# Minibinder design against a Sphingobium putative phage head-tail adaptor

The target is a putative phage head-tail adaptor from Sphingobium.

Target sequence: MAFQPLRAGDLRTRIRIEVEGRVSNGQGGWTTAWSPVAVIWAKKVPLRGDEITRDSIQRAVSVTRFVIRHRSDVTAKHRIVEVKQVGEAYEVIGGPWNIRRIDDPYGRRDRLELDCEWQAGLG

Starting binder sequence: SRELYVEQVKDQIAEAKTLFGKLRKKGKRGKRRFRRLKRRFRRLKREFRRLRKRPPSEAADDELDELASKIQALINKLHAQ

In silico complex, binder last:
Amino acid sequence: MAFQPLRAGDLRTRIRIEVEGRVSNGQGGWTTAWSPVAVIWAKKVPLRGDEITRDSIQRAVSVTRFVIRHRSDVTAKHRIVEVKQVGEAYEVIGGPWNIRRIDDPYGRRDRLELDCEWQAGLG
Amino acid sequence: SRELYVEQVKDQIAEAKTLFGKLRKKGKRGKRRFRRLKRRFRRLKREFRRLRKRPPSEAADDELDELASKIQALINKLHAQ
């Protein structure tokens, strides 16, 4: 299959894209805080870590691909958490995943593929 | 399902509203580009309301997919401001 359009019905996972910032601790120092960039829908495609060549793998990592509609504001500095709406708020139910690669696989500006590492293998 | 399409567009509309609010706070409200994007956003919201009234079908889902793509393009332009 050469090309399959990205359909909204395939985007069944609600995610929050977050950006790292620094927040004053009030004592002349800084702490890391993650702020929302957007809450959007994605296709979550779990990938096995062993799809990476054995020569390049030094430790076990969990790799997940999130497919989203194309957007220009997502970078490798962002992270992803999976969320569920509870009332007017969101509850984190998965992640975090660090974004390692961003690709527009067909050059059509219809989607992005975000290849992400879950930190369970780093913890 | 049709409910997922509707929720996805609702999320996009909420994001666009937030971005327009941020631009307004930056003093961009009087700019020609802001006004043009705001008019486009109003048209897209009207189209969403129309599409929500249609019975579920593959054709209606196709139009919701296209609407989602148009709103995302608008969001991307808002980020560039």
């Amino acid at each position: 299959m050469a090309f399959q359009p990205l359909r909204a019905g395939d985007l069944r996972t609600r995610i929050r894209i977050e950006v790292e910032g620094r927040v004053s601790n009030g004592q002349g120092g800084w702490t890391t805080a993650w702020s929302p960039v957007a809450v959007i829908w994605a296709k979550k495609v779990p990938l096995r870590g062993d799809e990476i060549t054995r020569d390049s793998i030094q430790r076990a990592v969990s790799v997940t691909r999130f497919v989203i509609r194309h957007r220009s504001d997502v970078t490798a500095k962002h992270r992803i958490v999976e969320v569920k709406q509870v009332g007017e708020a969101y509850e984190v139910i998965g992640g975090p995943w660090n974004i390692r690669r961003i690709d527009d696989p067909y050059g059509r500006r219809d989607r992005l593929e975000l290849d992400c590492e879950w930190q369970a293998g780093l913890g | 399902s049709r409910e997922l399409y509707v929720e996805q567009v609702k999320d996009q509309i909420a994001e666009a509203k937030t971005l327009f609010g941020k631009l307004r706070k930056k003093g961009k409200r009087g700019k020609r580009r802001f006004r043009r994007l705001k008019r486009r956003f109003r048209r897209l919201k009207r189209e969403f309301r129309r599409l929500r009234k249609r019975p579920p079908s593959e054709a209606a889902d196709d139009e919701l997919d296209e609407l989602a793509s148009k709103i995302q393009a608008l969001i991307n332009k808002l980020h560039a401001q």

All structures and binding effects described here are computed predictions, not measurements.

## 1. Asp62→Glu and Gln72→Trp

Asp62→Glu and Gln72→Trp in the binder, when compared with the starting design, produce looser predicted binding. Both sit in helix 3, where Asp62 forms a salt bridge with target Arg7 and Gln72 lies against target Arg69. The candidate has no reliable docked structure. Glutamate keeps the charge at greater length and tryptophan adds bulk, so either could spoil the fit.

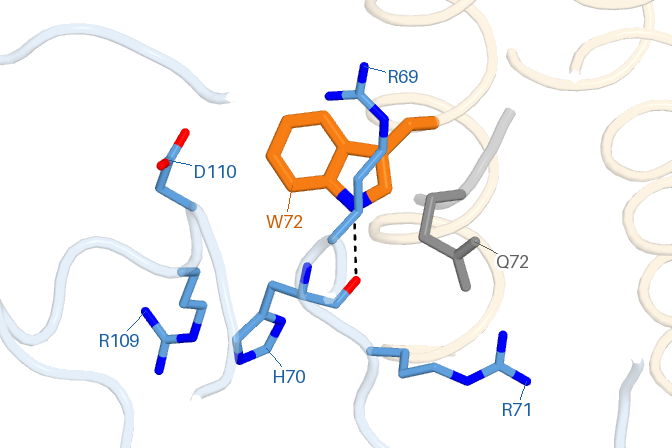
Gln72→Trp near target Arg69, His70 and Arg71, with the old side chain in gray, the new one in orange and target residues in blue. Only one of the repeated predictions is pictured each time, with dashes for its possible hydrogen bonds; the discussion ignores those that don't recur across predictions.

## 2. Asp11→Asn

The predicted outcome of Asp11→Asn is a loss of binding to the target. In helix 1, Asp11 makes a salt bridge with target Arg14 and a hydrogen bond with target Trp41. Asparagine keeps only a hydrogen bond to Arg14. Since the two side chains are nearly the same size, the negative charge is probably what matters.

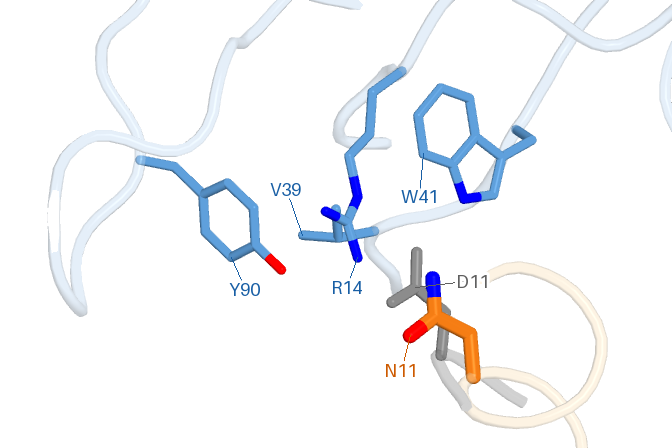
Asp11→Asn beside target Arg14 and Trp41.

## 3. Asp11→Trp and Asp65→Glu

With Asp11→Trp and Asp65→Glu, predicted binding suffers badly. Besides removing the charge facing target Arg14, this candidate lengthens Asp65 in helix 3, which pairs with target Arg7 and Arg69 and hydrogen-bonds to the backbone of target Ala8. Its placement on the target is uncertain. Losing Asp11 plausibly contributes, but the two effects cannot be separated.

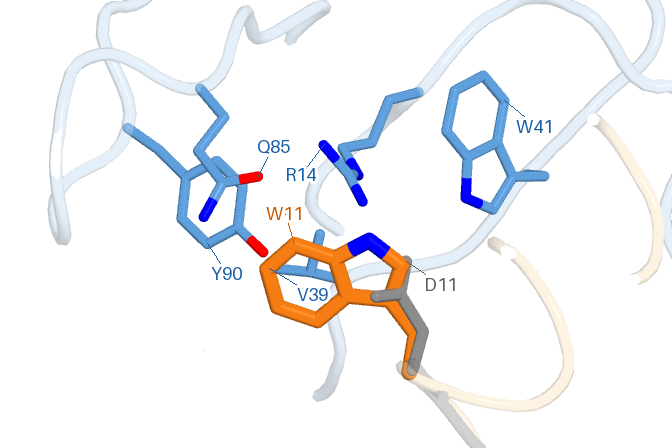
Asp11→Trp near target Arg14 and Trp41, with the candidate overlaid on the earlier design's pose.

## 4. Asp62→Tyr and Asp65→Arg

Asp62→Tyr and Asp65→Arg produce much looser predicted binding than the starting design. Both aspartates form salt bridges with target Arg7, and Asp65 also reaches target Arg69. No dependable binding mode emerges. Removing both negative charges and adding a positive one likely turns attraction to these arginines into repulsion.

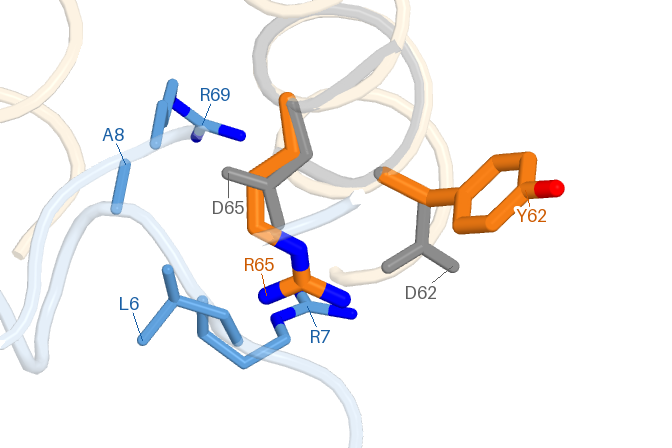
Asp62→Tyr and Asp65→Arg near target Arg7, Ala8 and Arg69, with the candidate overlaid on the earlier design's pose.

## 5. Tyr5→Glu and Glu15→Lys

The computed outcome of Tyr5→Glu and Glu15→Lys is a large loss of binding. In helix 1, Tyr5 covers target Ala8 and Gly9, while Glu15 pairs with target Arg71 despite lying close to the like charge of target Asp73. The new complex is too uncertain to interpret. Glutamate may suit the small nonpolar patch poorly, and lysine may be repelled by Arg71.

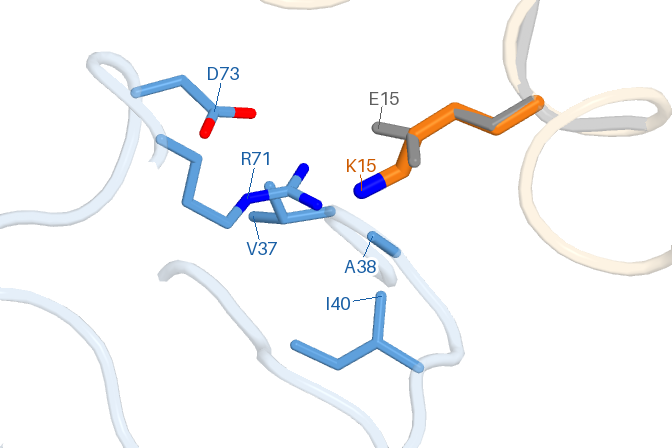
Glu15→Lys near target Arg71 and Asp73, with the candidate superimposed on the earlier design's pose.

## 6. Asp65→Tyr

With Asp65→Tyr, predicted binding is essentially unaffected. The aspartate's salt bridges to target Arg7 and Arg69 disappear, and the binder docks differently. Tyrosine rests against target Arg69 and Arg71 and hydrogen-bonds to the Arg69 backbone. Aromatic rings pair well with arginine, so this arrangement may offset the lost charge. The substitution is not kept.

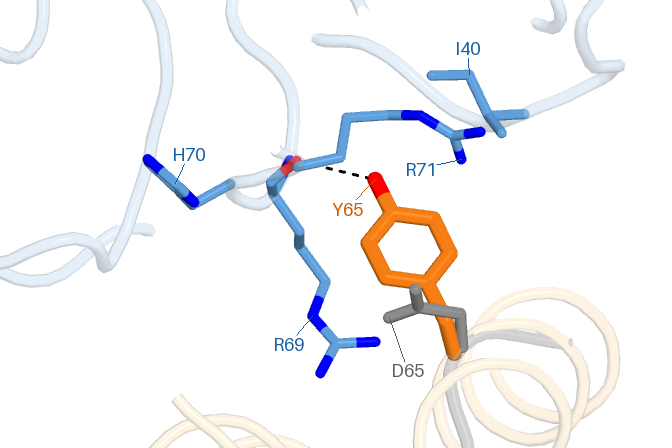
Asp65→Tyr beside target Arg69 and Arg71, with the old binder overlaid on the new pose.

## 7. Leu4→Glu and Gln72→Ile

Leu4→Glu and Gln72→Ile produce far looser predicted binding than the starting design. Leu4 in helix 1 nestles against target Arg12 and Trp41, and Gln72 contacts target Arg69. The candidate cannot be placed with confidence. A carboxylate may be a poor replacement for leucine against the tryptophan ring, though the branched isoleucine could also contribute.

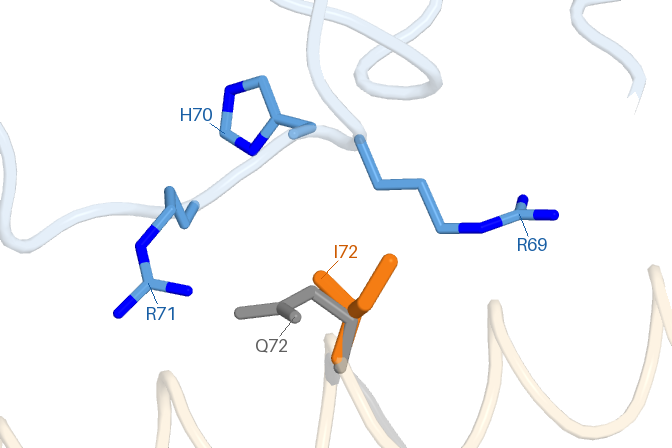
Gln72→Ile near target Arg69, His70 and Arg71, with the candidate superimposed on the earlier design's pose.

## 8. Gln8→Leu and Glu15→Met

The predicted outcome of Gln8→Leu and Glu15→Met is a steep loss of binding. Gln8 in helix 1 touches target Trp41 and hydrogen-bonds to the backbone of target Ala8 and Leu11, while Glu15 pairs with target Arg71. The docking is unreliable, but neither nonpolar replacement can supply those hydrogen bonds or the salt bridge, which likely explains the loss.

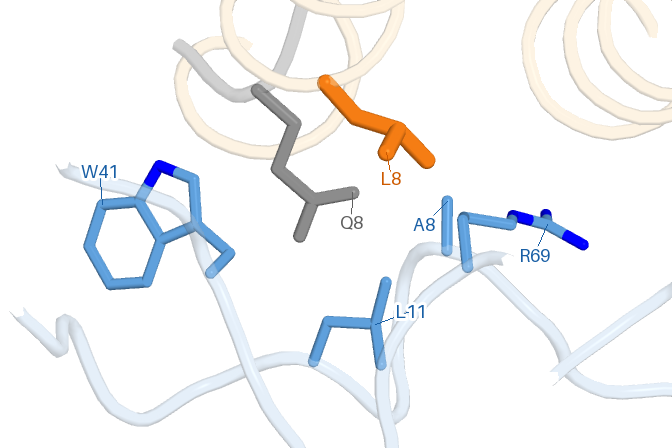
Gln8→Leu among target Ala8, Leu11, Trp41 and Arg69.

## 9. Tyr5→Leu and His79→Asn

With Tyr5→Leu and His79→Asn, predicted binding improves. Leu5 keeps tyrosine's contact with target Ala8 but not with Gly9. Late in helix 3, Asn79 touches and hydrogen-bonds to target Asp73, just as histidine does. Smaller side chains may fit more easily, although the contacts show no obvious gain and neither substitution can be credited alone. Both are carried forward in the best design so far.

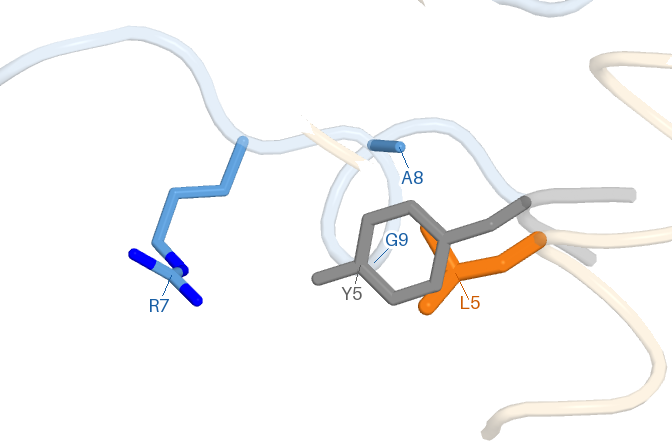
Tyr5→Leu near target Arg7, Ala8 and Gly9.

## 10. Asp65→Trp and Ala68→Asp

Asp65→Trp and Ala68→Asp, when compared with the best design so far, produce much looser predicted binding. Asp65 here pairs with target Arg7 and hydrogen-bonds to the backbone of target Ala8, while Ala68, also in helix 3, only grazes target Arg69. No convincing complex results. Unlike tyrosine at position 65, this pair apparently finds no alternative fit, and either substitution could be responsible.

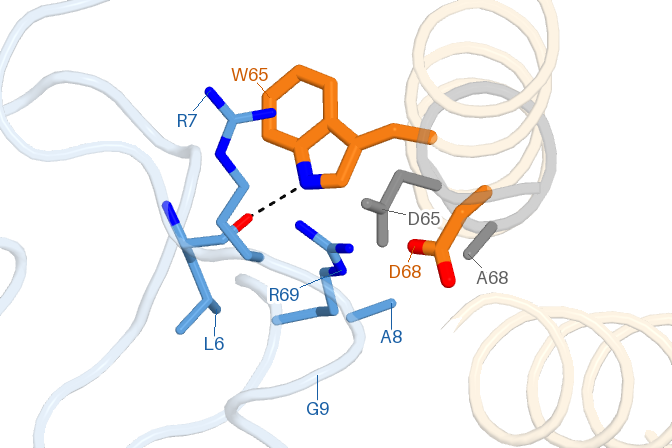
Asp65→Trp and Ala68→Asp near target Arg7, Ala8 and Arg69.

## 11. Asp11→Ser

The modelled outcome of Asp11→Ser is a loss of binding to the target. Serine hydrogen-bonds to target Arg14 but gives up the salt bridge and aspartate's contacts with target Trp41. Binder Asp65 also loses its packing against target Ala8. As with asparagine, a neutral polar group seems an inadequate substitute for the carboxylate.

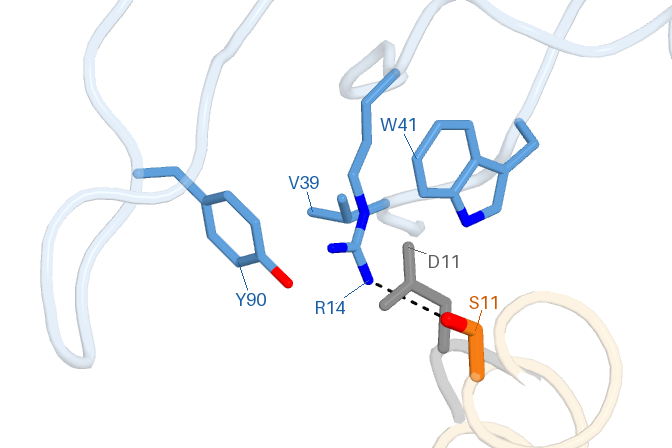
Asp11→Ser beside target Arg14 and Trp41.

## 12. Arg2→Gln and Ser69→Asn

With Arg2→Gln and Ser69→Asn, predicted binding improves greatly. Binder position 2, at the start of helix 1, has no persistent target contact before or after. In helix 3, binder Asn69 hydrogen-bonds to target Arg69, as the serine does. The contacts therefore leave the gain unexplained. The longer amide might reach better, or shedding a positive charge might help near an arginine-rich surface. Both substitutions are kept.

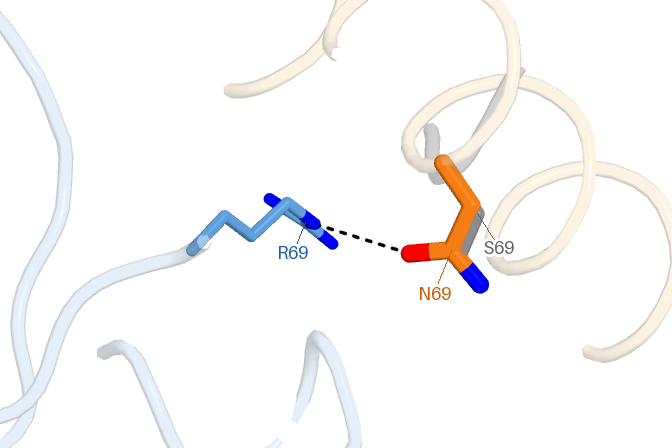
Binder Ser69→Asn beside target Arg69.

## 13. Asp61→Ile

Asp61→Ile, when compared with the best design so far, produces tighter predicted binding. Neither residue at this helix 3 position makes lasting contact with the target. Elsewhere, binder Gln8 stops packing against target Ala8, and Asp65 loses its salt bridge to target Arg7 and its hydrogen bond to the Ala8 backbone. These losses do not explain a gain, so the benefit may lie in the binder's own fold. Ile61 is carried forward.

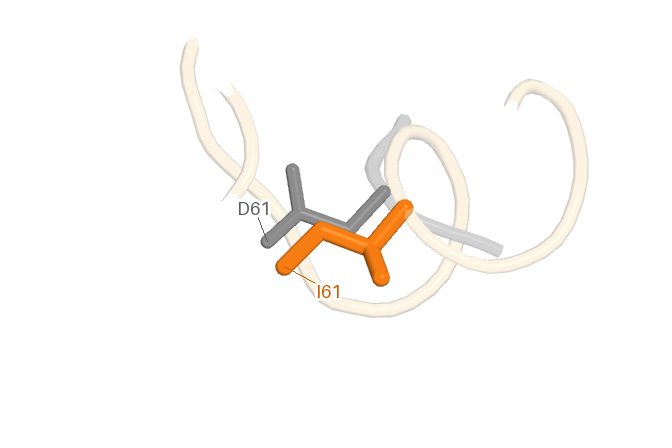
Asp61→Ile, with no target residue close enough to be drawn.

## 14. Lys28→Leu and Ile61→Glu

The predicted outcome of Lys28→Leu and Ile61→Glu is a large loss of binding. Neither position 28, in a binder loop, nor position 61 steadily touches the target before or after. Asp65 regains its hydrogen bond to the backbone of target Ala8, while Leu4 loses contact with target Gly9. These small shifts explain little. An acidic residue at 61 may again be unfavorable, but the loop substitution could matter too.

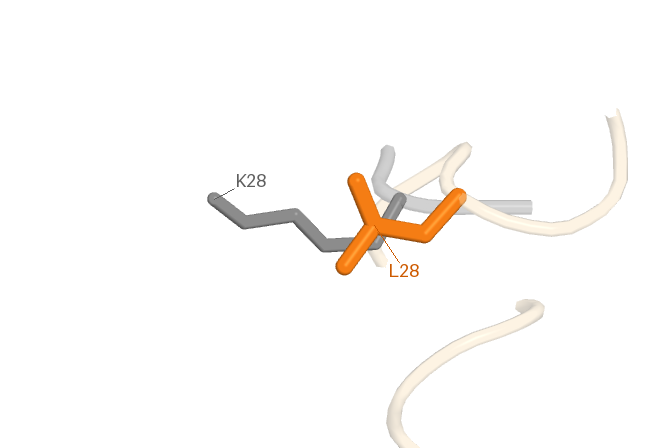
Lys28→Leu, with no target residue near enough to appear.

## 15. Leu5→Tyr and Arg29→Ala

With Leu5→Tyr and Arg29→Ala, predicted binding suffers sharply. Tyrosine keeps the contact with target Ala8 and adds packing and a backbone hydrogen bond at target Gly9. Loop position 29 has no steady target contact in either form.

Nearby, binder Gln8 regains contact with target Ala8 but loses a hydrogen bond to target Arg69, and Asp65 trades packing against Ala8 for a hydrogen bond to its backbone. The larger ring may disturb its neighbors, which would fit the earlier gain with Leu5, but neither candidate changes position 5 alone.

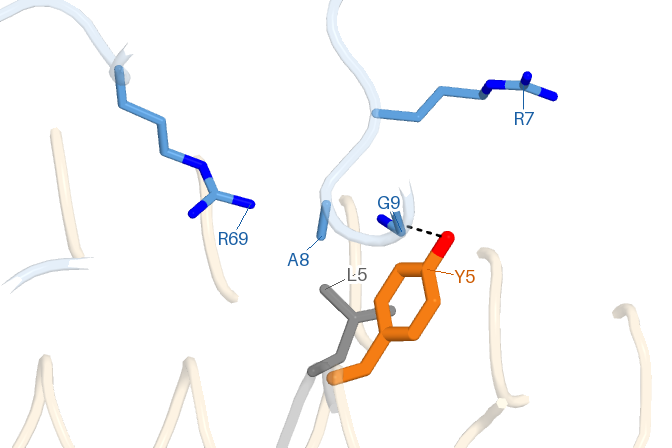
Leu5→Tyr near target Ala8, Gly9 and Arg69.

## 16. Asp65→Asn

Asp65→Asn, when compared with the best design so far, produces far looser predicted binding. Asparagine still touches target Ala8, but the salt bridge to target Arg69 becomes a hydrogen bond. The binder shifts, separating its Leu4 from target Gly9 and its Asn76 from target Arg71. The charge appears to anchor this binding mode, since tyrosine, the one neutral replacement that holds its own, comes with a different docking arrangement.

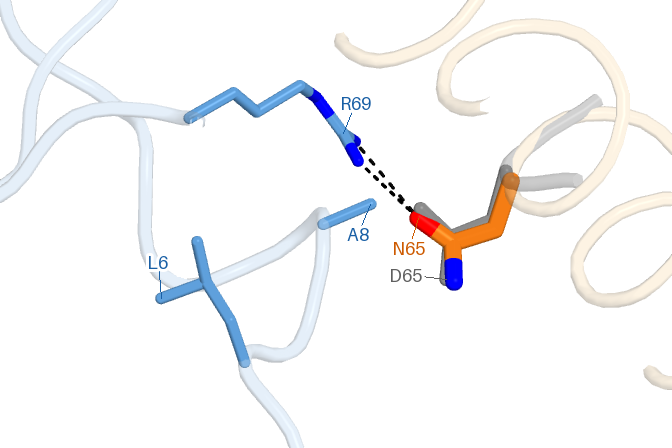
Asp65→Asn near target Leu6, Ala8 and Arg69.

## The resulting design and what the target favors

The best design overall is candidate 13, which carries Arg2→Gln, Tyr5→Leu, Asp61→Ile, Ser69→Asn and His79→Asn. It has a confidently modelled interface and is predicted to bind far better than the starting design.

Final sequence: SQELLVEQVKDQIAEAKTLFGKLRKKGKRGKRRFRRLKRRFRRLKREFRRLRKRPPSEAAIDELDELANKIQALINKLNAQ

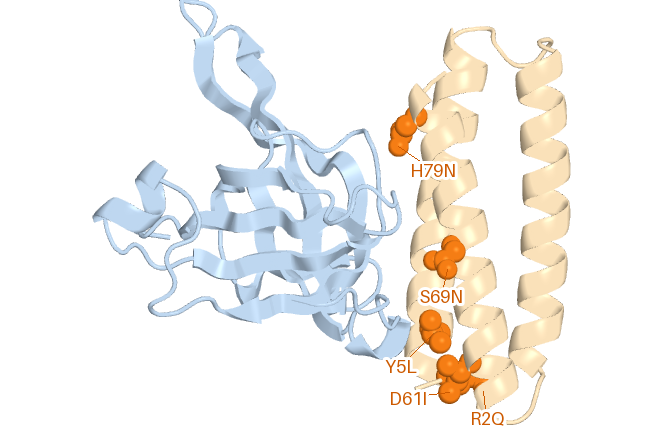
The whole final complex, with the target in pale blue, the binder in pale orange and side chains that differ from the start as orange spheres.

The predictions favor a binder that meets the target's arginines with well-placed acidic side chains. The clearest evidence is for Asp11, facing target Arg14 and Trp41, and Asp65, facing target Arg69. Binder Glu7 and Glu15 add salt bridges to target Arg14 and Arg71, respectively.

On helix 1, they favor leucine at position 4, against target Gly9, Arg12 and Trp41, and at position 5, against target Ala8. Position 8 suits glutamine, which bonds to the target backbone and Arg69. Along helix 3, neutral amides line the interface: binder Asn69 and Gln72 meet target Arg69, Asn76 meets target His70 and Arg71, and Asn79 meets target Asp73. These preferences rest on paired substitutions or modelled contacts alone, so they are less certain. Away from the interface, isoleucine is favored over aspartate at 61.

The predictions argue against neutralizing Asp11 or replacing Asp65 with its amide. More tentatively, they disfavor positive charges facing the target's arginines, acidic residues at binder positions 4 and 5, and nonpolar replacements for Gln8 and Glu15.